Interviewer: The target is a transcription elongation factor from Flavobacteriales.

Target sequence: MNKKHIRKDVIQHLIQLKQNEIDALKESERIYAEGADLDEESSLELDDFAQQSQSTDAARSLRVRINQATEDLENFKALKPELVDEITEGNVVFTDKVNFVIGLSFKDFEWENKKFVGISTQAPIFDALVGKRAGDKLEFNGINYTIEEIL

Starting minibinder: SISEELIEAIIEGIEEAKEYLKENKGEEGEELVEDLDEVKDELIELLKEGAEEDEEFEEAAFSFYLILIASYNDIEVLSESIEKFKKVVQ

Backbone model:
């Protein structure tokens, strides 16, 4: 499998994982929105009122998260990465410790028995990674990384 | 040791995350700062005791470390990761 195919496959996997997260948030929002629409005949007790208020707050919080995650995913999908000598947004970076996908924040995940983490341009380690080349080393928070490949 | 090196890296990441939270999240971040301090205190105790090699601990710690270096600006991801890791260190 050539380098462009590997990059594409990893990126598509992350896109799917992020979409799954968004879909789960939307389902949770729907559930909490239904809880906020308590039957008027059943909402005469204090417990019902408290549940309605909590469901409304949860649904609003989830909507904010959904909107932000959706925007982040769309921006990530709009990137047009190329094979480059120096790490930039849109690349998949292989190291001796963990692999990075640059451009979308996401918790660590596995693909083909290798560990990856998604980092945004706002991530703490981003500035240490950008501009590095294959073969370069960097230290971040006391851990040493060797950049093995940039796709 | 690898466990001690990772613990020290996490502690450094915690301090950076706390600084970010205090500067950018105000009251919303203060609860997370307190949670991070609790995790840090437990990790310092592990360093004093001479942390033993434990594959499950090292795996959980590395995942938490990755969140600290990649995602602490995402308060929802950070909060979930802190709660999960507190169960590992307490």
């Amino acid at each position: 499998m050539n380098k462009k195919h590997i990059r594409k496959d990893v990126i598509q996997h992350l896109i799917q994982l992020k979409q799954n997260e968004i879909d789960a948030l939307k389902e949770s929002e729907r559930i909490y929105a239904e809880g906020a629409d308590l039957d008027e005949e059943s909402s005469l007790e204090l417990d019902d009122f408290a549940q309605q208020s909590q469901s409304t707050d949860a649904a609003r919080s989830l909507r904010v998260r959904i909107n932000q995650a959706t925007e982040d995913l769309e921006n990530f999908k709009a990137l047009k990465p190329e094979l480059v000598d120096e790490i930039t947004e849109g690349n998949v970076v292989f190291t001796d410790k963990v692999n990075f996908v640059i451009g979308l924040s996401f918790k660590d995940f596995e693909w083909e028995n290798k560990k990856f983490v998604g980092i945004s341009t706002q991530a703490p380690i981003f500035d240490a990674l950008v501009g590095k080349r294959a073969g370069d080393k960097l230290e971040f928070n006391g851990i040493n990384y060797t950049i093995e490949e940039i796709l | 040791s690898i466990s001690e090196e990772l613990i020290e890296a996490i502690i450094e990441g915690i301090e950076e995350a706390k600084e970010y939270l205090k500067e950018n999240k105000g009251e919303e971040g203060e609860e997370l700062v307190e949670d991070l301090d609790e995790v840090k205190d437990e990790l310092i105790e592990l360093l004093k005791e001479g942390a033993e090699e434990d594959e499950e601990f090292e795996e959980a710690a590395f995942s938490f470390y990755l969140i600290l270096i990649a995602s602490y600006n995402d308060i929802e991801v950070l909060s979930e990761s802190i709660e999960k890791f507190k169960k590992v260190v307490q």

Designer: All the structures and binding outcomes here are computed, and none is measured.

Interviewer: Which direction does predicted affinity move with L68Y in the binder?

Designer: Sharply downward. L68, in the binder's third helix, only grazes the target's P124, and with tyrosine there the model cannot place the binder reliably. So light a contact doesn't explain the drop, though a bulky, rigid ring may not fit. The starting design remains the baseline.

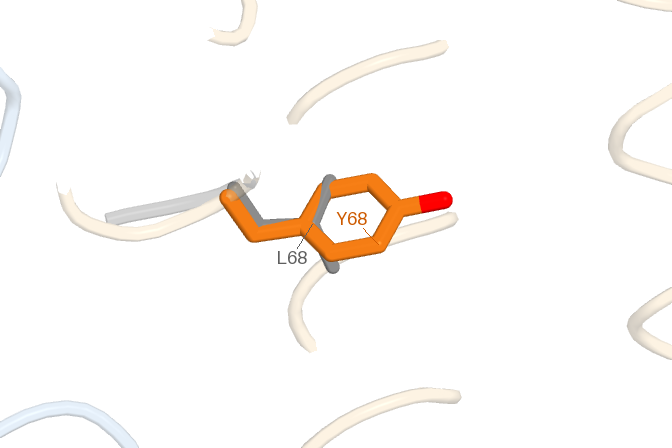
Binder replacement L68Y, with the old side chain gray and the new one orange; target residues, blue in these close-ups, are too distant to appear here. These views use one predicted model apiece and draw its polar contacts as dashes; the text counts only contacts that most of the models share.

Interviewer: Does Y65D weaken or strengthen the modelled grip?

Designer: It weakens it greatly. The binder's Y65, also in helix 3, lies against the target's I143 and hydrogen-bonds to its Y145 and the backbone of F140. The mutant has no dependable bound arrangement. Aspartate probably falls short of those partners while putting a charge among largely nonpolar groups.

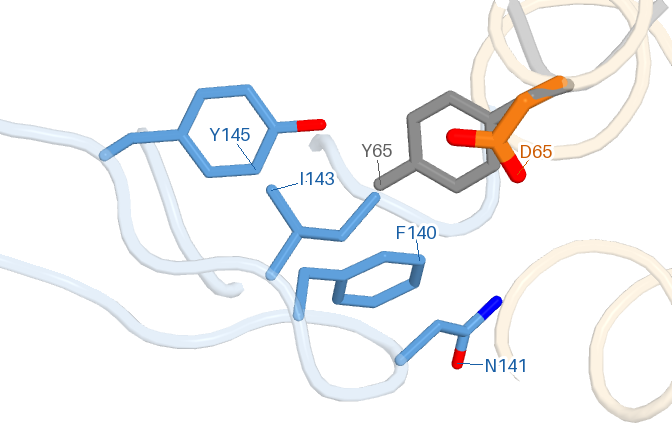
Binder replacement Y65D, with target residues F140, N141, I143 and Y145.

Interviewer: Could I14L together with L68Y cost the binder some grip?

Designer: Yes, the predicted grip loosens drastically, and the binding position becomes uncertain. The binder's I14, in helix 1, has no lasting contact with the target. L68Y does similar damage alone, so all we learn about I14L is that it doesn't rescue it.

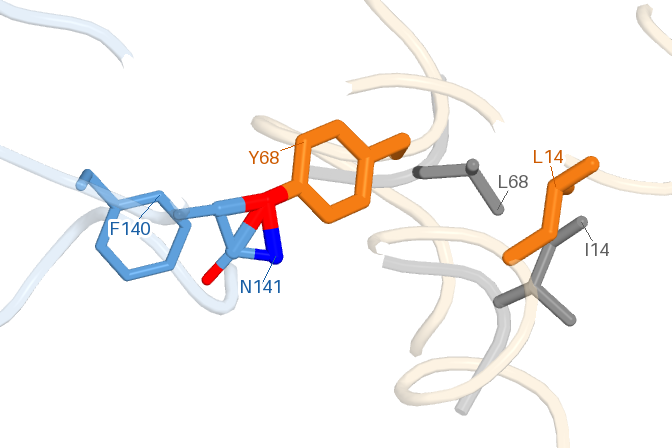
Binder replacements L68Y and I14L, with target residues F140 and N141.

Interviewer: Is the mutant with E16A and E76D a predicted gain, loss or neutral?

Designer: Neutral, so the baseline stays. In binder helix 1, E16 brushes the target's F140 and N141, and alanine gives that up. In helix 4, D76 preserves the glutamate's packing and salt bridge with the target's R65, suggesting that either acid can serve. The binder's Y65 also picks up the target's N141.

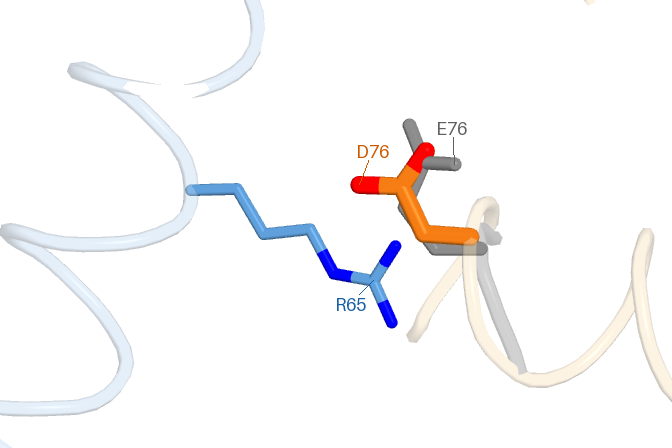
Binder replacement E76D, with target residue R65.

Interviewer: Where does predicted affinity go with A9L and E76D?

Designer: Downward. Leucine at binder position 9, in helix 1, meets the target's I143 as alanine does, and D76 keeps its salt bridge. However, the binder's E12, L66 and I69 lose packing with the target's N141, V117 and I125, respectively. I suspect the larger leucine nudges the helices away, although this pair doesn't isolate it.

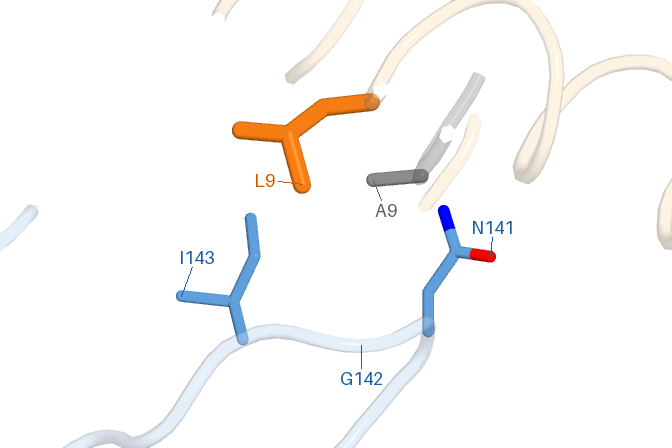
Binder replacement A9L, with target residues N141, G142 and I143.

Interviewer: Do S63N and I69F weaken or strengthen the computed grip?

Designer: They weaken it severely, leaving no trustworthy complex. Both sit in binder helix 3. S63 hydrogen-bonds to the target's D108, while I69 nestles among the target's F100, I125 and F140 and makes a backbone hydrogen bond with I125. Phenylalanine could overfill that hydrophobic site, or asparagine could spoil the bond to D108.

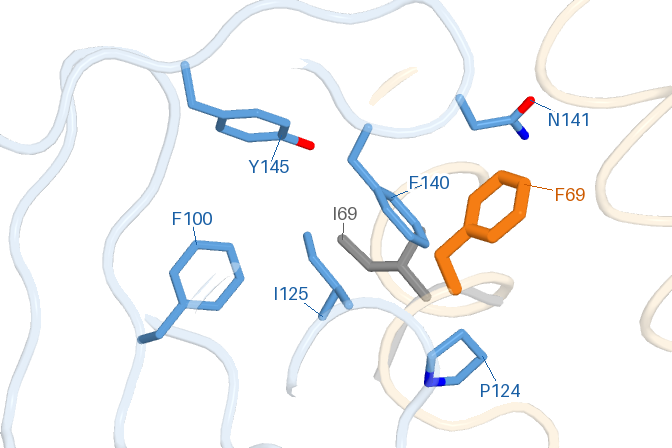
Binder replacement I69F, with target residues F100, P124, I125, F140, N141 and Y145.

Interviewer: Could A9N with F62L cost any grip?

Designer: Yes, a great deal in the prediction, which finds no convincing placement. Asparagine brings a polar group to where the binder's A9 meets the target's I143. Leucine removes the ring that F62, in binder helix 3, lays against the target's V98 and K115. Either could undermine nonpolar packing.

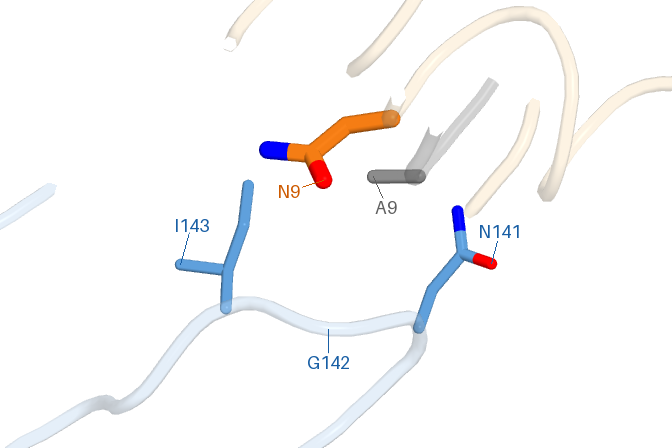
Binder replacement A9N, with target residues N141, G142 and I143.

Interviewer: Label E5K with L66A as a modelled gain, loss or neutral.

Designer: A large loss, with the binding position unresolved. The binder's E5, in helix 1, only skims the target's G142, whereas L66 in helix 3 reaches its V98, D108, K115 and V117. Shrinking that leucine probably leaves a gap, though the charge reversal at position 5 may contribute.

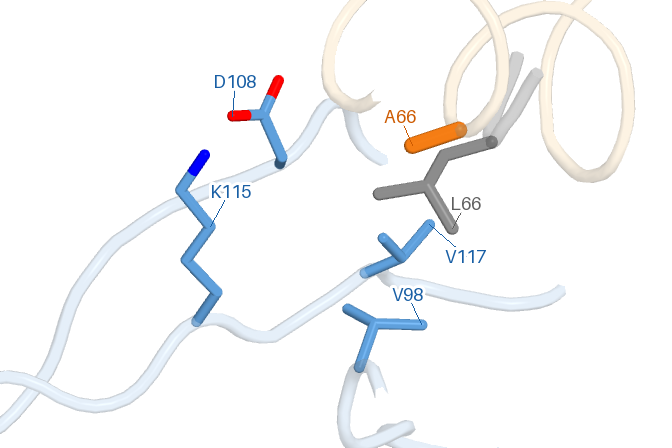
Binder replacement L66A, with target residues V98, D108, K115 and V117.

Interviewer: Which way does predicted affinity move with Y65I and S71D?

Designer: Downward. The binder's I65 still touches the target's I143, but its side chain cannot hydrogen-bond, and the links to F140 and Y145 vanish. D71, at the end of binder helix 3, retains serine's hydrogen bond to the target's S105. The lost bonds are a plausible cause, but the added charge could matter too.

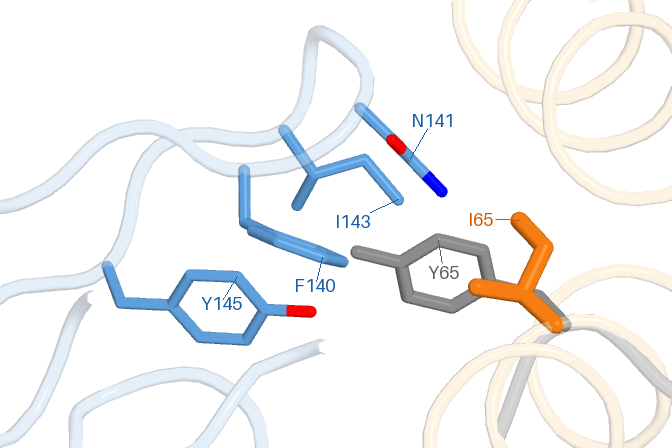
Binder replacement Y65I, with target residues F140, N141, I143 and Y145.

Interviewer: Does A9D alone weaken or strengthen the predicted grip?

Designer: It weakens it greatly, and the model no longer settles on a complex. The binder's alanine offers a methyl group to the target's I143. A carboxylate there would probably shed water without finding a compensating partner.

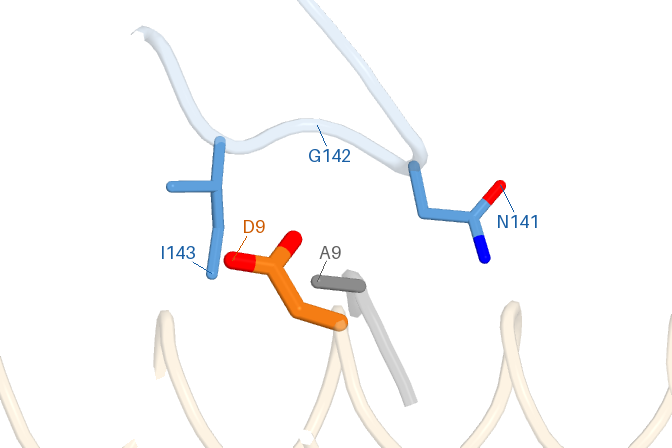
Binder replacement A9D, with target residues N141, G142 and I143.

Interviewer: Could S71N with V77I cost the binder some grip?

Designer: No, the predicted grip tightens, and this mutant becomes the baseline. The binder's N71 keeps the hydrogen bond to the target's S105 and adds another to the backbone of G118. In helix 4, V77 has no regular partner, but the longer isoleucine reaches the target's F106. Both additions may help, apparently outweighing the lost contact between binder L66 and target V117.

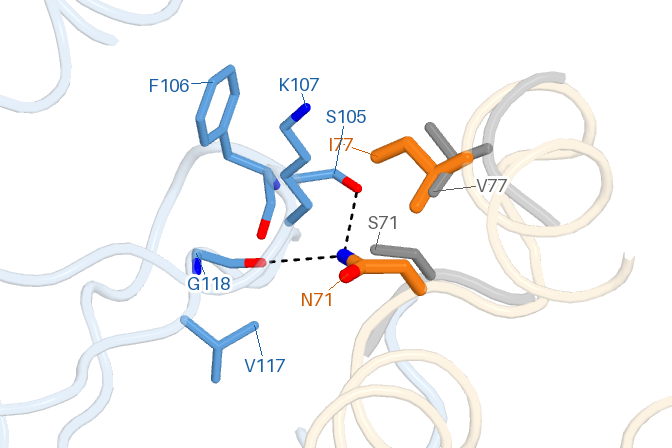
Binder replacements S71N and V77I, with target residues S105, F106, K107, V117 and G118.

Interviewer: Is A9F with Y65F a computed gain, loss or neutral?

Designer: A loss, so the baseline is unchanged. The binder's F9 touches the target's G142 as well as I143, but its bulk may be awkward. F65 stays against I143 yet, lacking the hydroxyl, forfeits the hydrogen bonds to the target's F140 and Y145. Either replacement could be responsible.

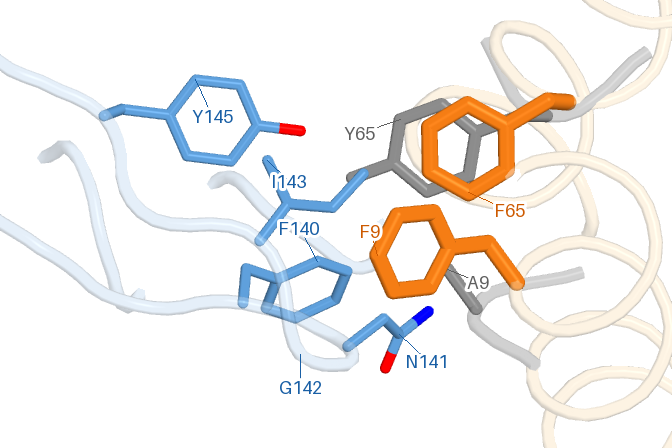
Binder replacements Y65F and A9F, with target residues F140, N141, G142, I143 and Y145.

Interviewer: Which direction does predicted affinity take with L68M?

Designer: Upward, and M68 joins N71 and I77 in the baseline. Like leucine, methionine only grazes the target's P124, and the binder's Y65 even loses its bond to the target's F140 backbone. The contacts don't explain the gain. Perhaps a flexible chain adapts where tyrosine cannot.

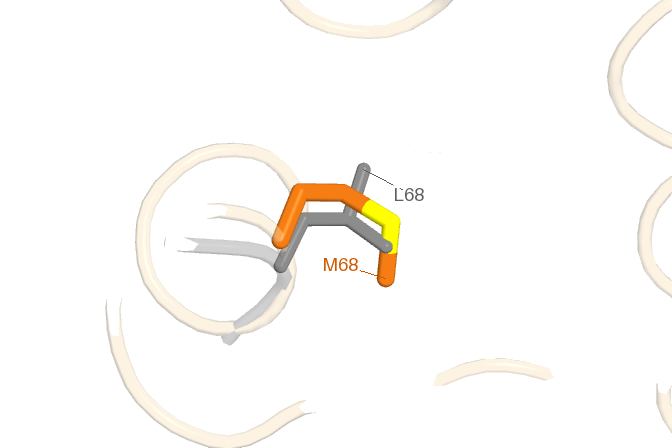
Binder replacement L68M, with no target residue near enough to be drawn.

Interviewer: Do Y65H and E76D weaken or strengthen the modelled grip?

Designer: They strengthen it, and both enter the baseline. The binder's H65 leaves the target's I143 but keeps the hydrogen bond to Y145. D76 holds the target's R65 as before, and the binder's E80 switches its salt bridge from the target's K107 to R65. Binder N73 loses touch with target Q122. A compact polar ring and paired acids around the arginine may both help, but I can't divide the credit.

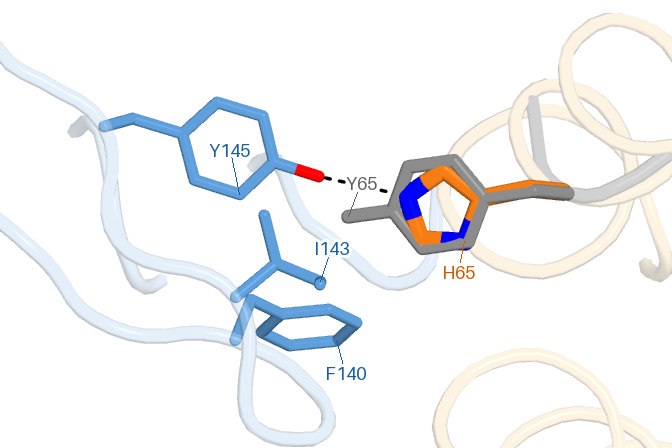
Binder replacement Y65H, with target residues F140, I143 and Y145.

Interviewer: Could A9K cost some grip?

Designer: Yes, the predicted grip loosens, and we keep the baseline. The binder's A9 now touches the target's N141 and I143, while lysine retains only I143. The binder's E5 also loses the target's I143, H65 its bond to Y145, and I69 its contact with F100. As with the other replacements here, a larger side chain seems to fit poorly.

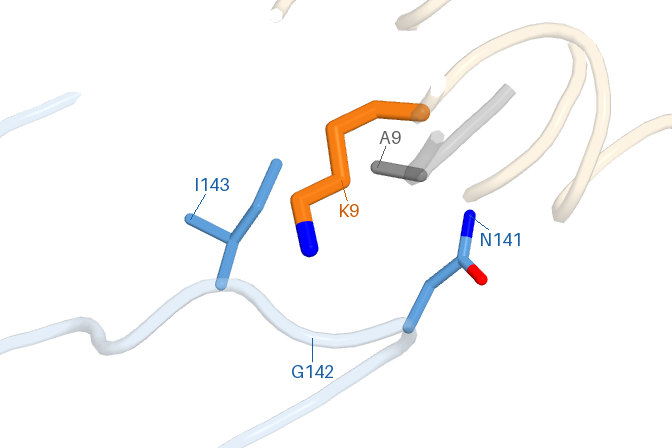
Binder replacement A9K, with target residues N141, G142 and I143.

Interviewer: Label E5D with A70M as a predicted gain, loss or neutral.

Designer: A large loss. The binder's shorter D5 no longer reaches the target's I143. In helix 3, M70 keeps alanine's contact with the target's V117 and adds I119, but binder L66 comes away from target K115. Methionine may wedge the surfaces apart, though E5D could share the blame.

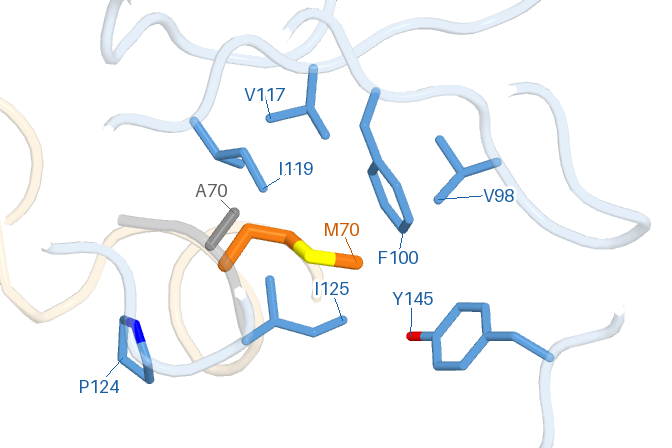
Binder replacement A70M, with target residues V98, F100, V117, I119, P124, I125 and Y145.

Interviewer: How does predicted affinity move with E16Y and Y72M?

Designer: Downward, so neither is kept. The binder's Y16 rests against the target's P124, F140 and N141, far more contact than glutamate makes. M72, in the loop after helix 3, keeps tyrosine's contact with P124. Binder Y20, L66 and N73 gain contacts too, but E5 and A9 lose the target's I143, and E12 loses N141. The new ring may lever helix 1 away, although the missing ring at 72 could also matter.

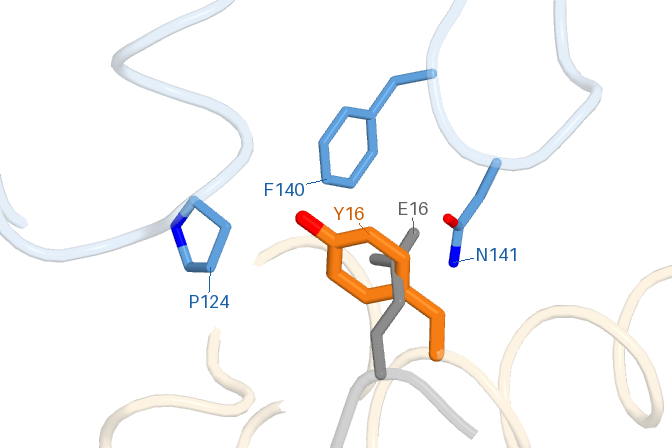
Binder replacement E16Y, with target residues P124, F140 and N141.

Interviewer: Which design comes out best overall?

Designer: The one carrying Y65H, L68M, S71N, E76D and V77I. It is predicted to bind far better than the start, with a confidently modelled interface.

Its sequence: SISEELIEAIIEGIEEAKEYLKENKGEEGEELVEDLDEVKDELIELLKEGAEEDEEFEEAAFSFHLIMIANYNDIDILSESIEKFKKVVQ

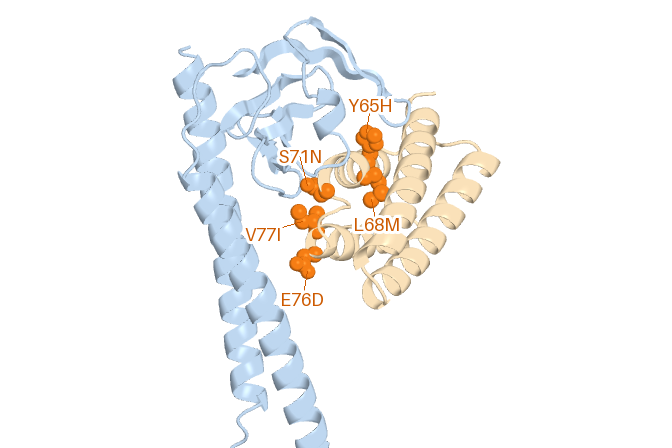
The whole final complex, with the target pale blue, the binder pale orange and side chains that differ from the start as orange spheres.

Interviewer: What does this target want from a binder?

Designer: The predictions favor a hydrophobic core along binder helix 3: F62 and L66 over the target's V98 and K115 region, I69 among its F100, I125, F140 and Y145, and a small A70 against V117. Methionine is preferred at binder position 68.

Around that core, they favor hydrogen bonds from binder S63 to target D108, from H65 to Y145, and from N71 to S105 and the G118 backbone. In helix 4, they favor acids at 76 and 80 facing the target's R65, and isoleucine at 77 against its F106. In helix 1, alanine at 9 fares best beside the target's I143.

They disfavor larger or charged residues at binder position 9, aspartate at 65 and tyrosine at 68. Less certainly, since these come from paired replacements, they disfavor shrinking 62 or 66, enlarging 69 or 70, and losing hydrogen bonding at 65. An added contact is no sure benefit, especially when established ones slip away.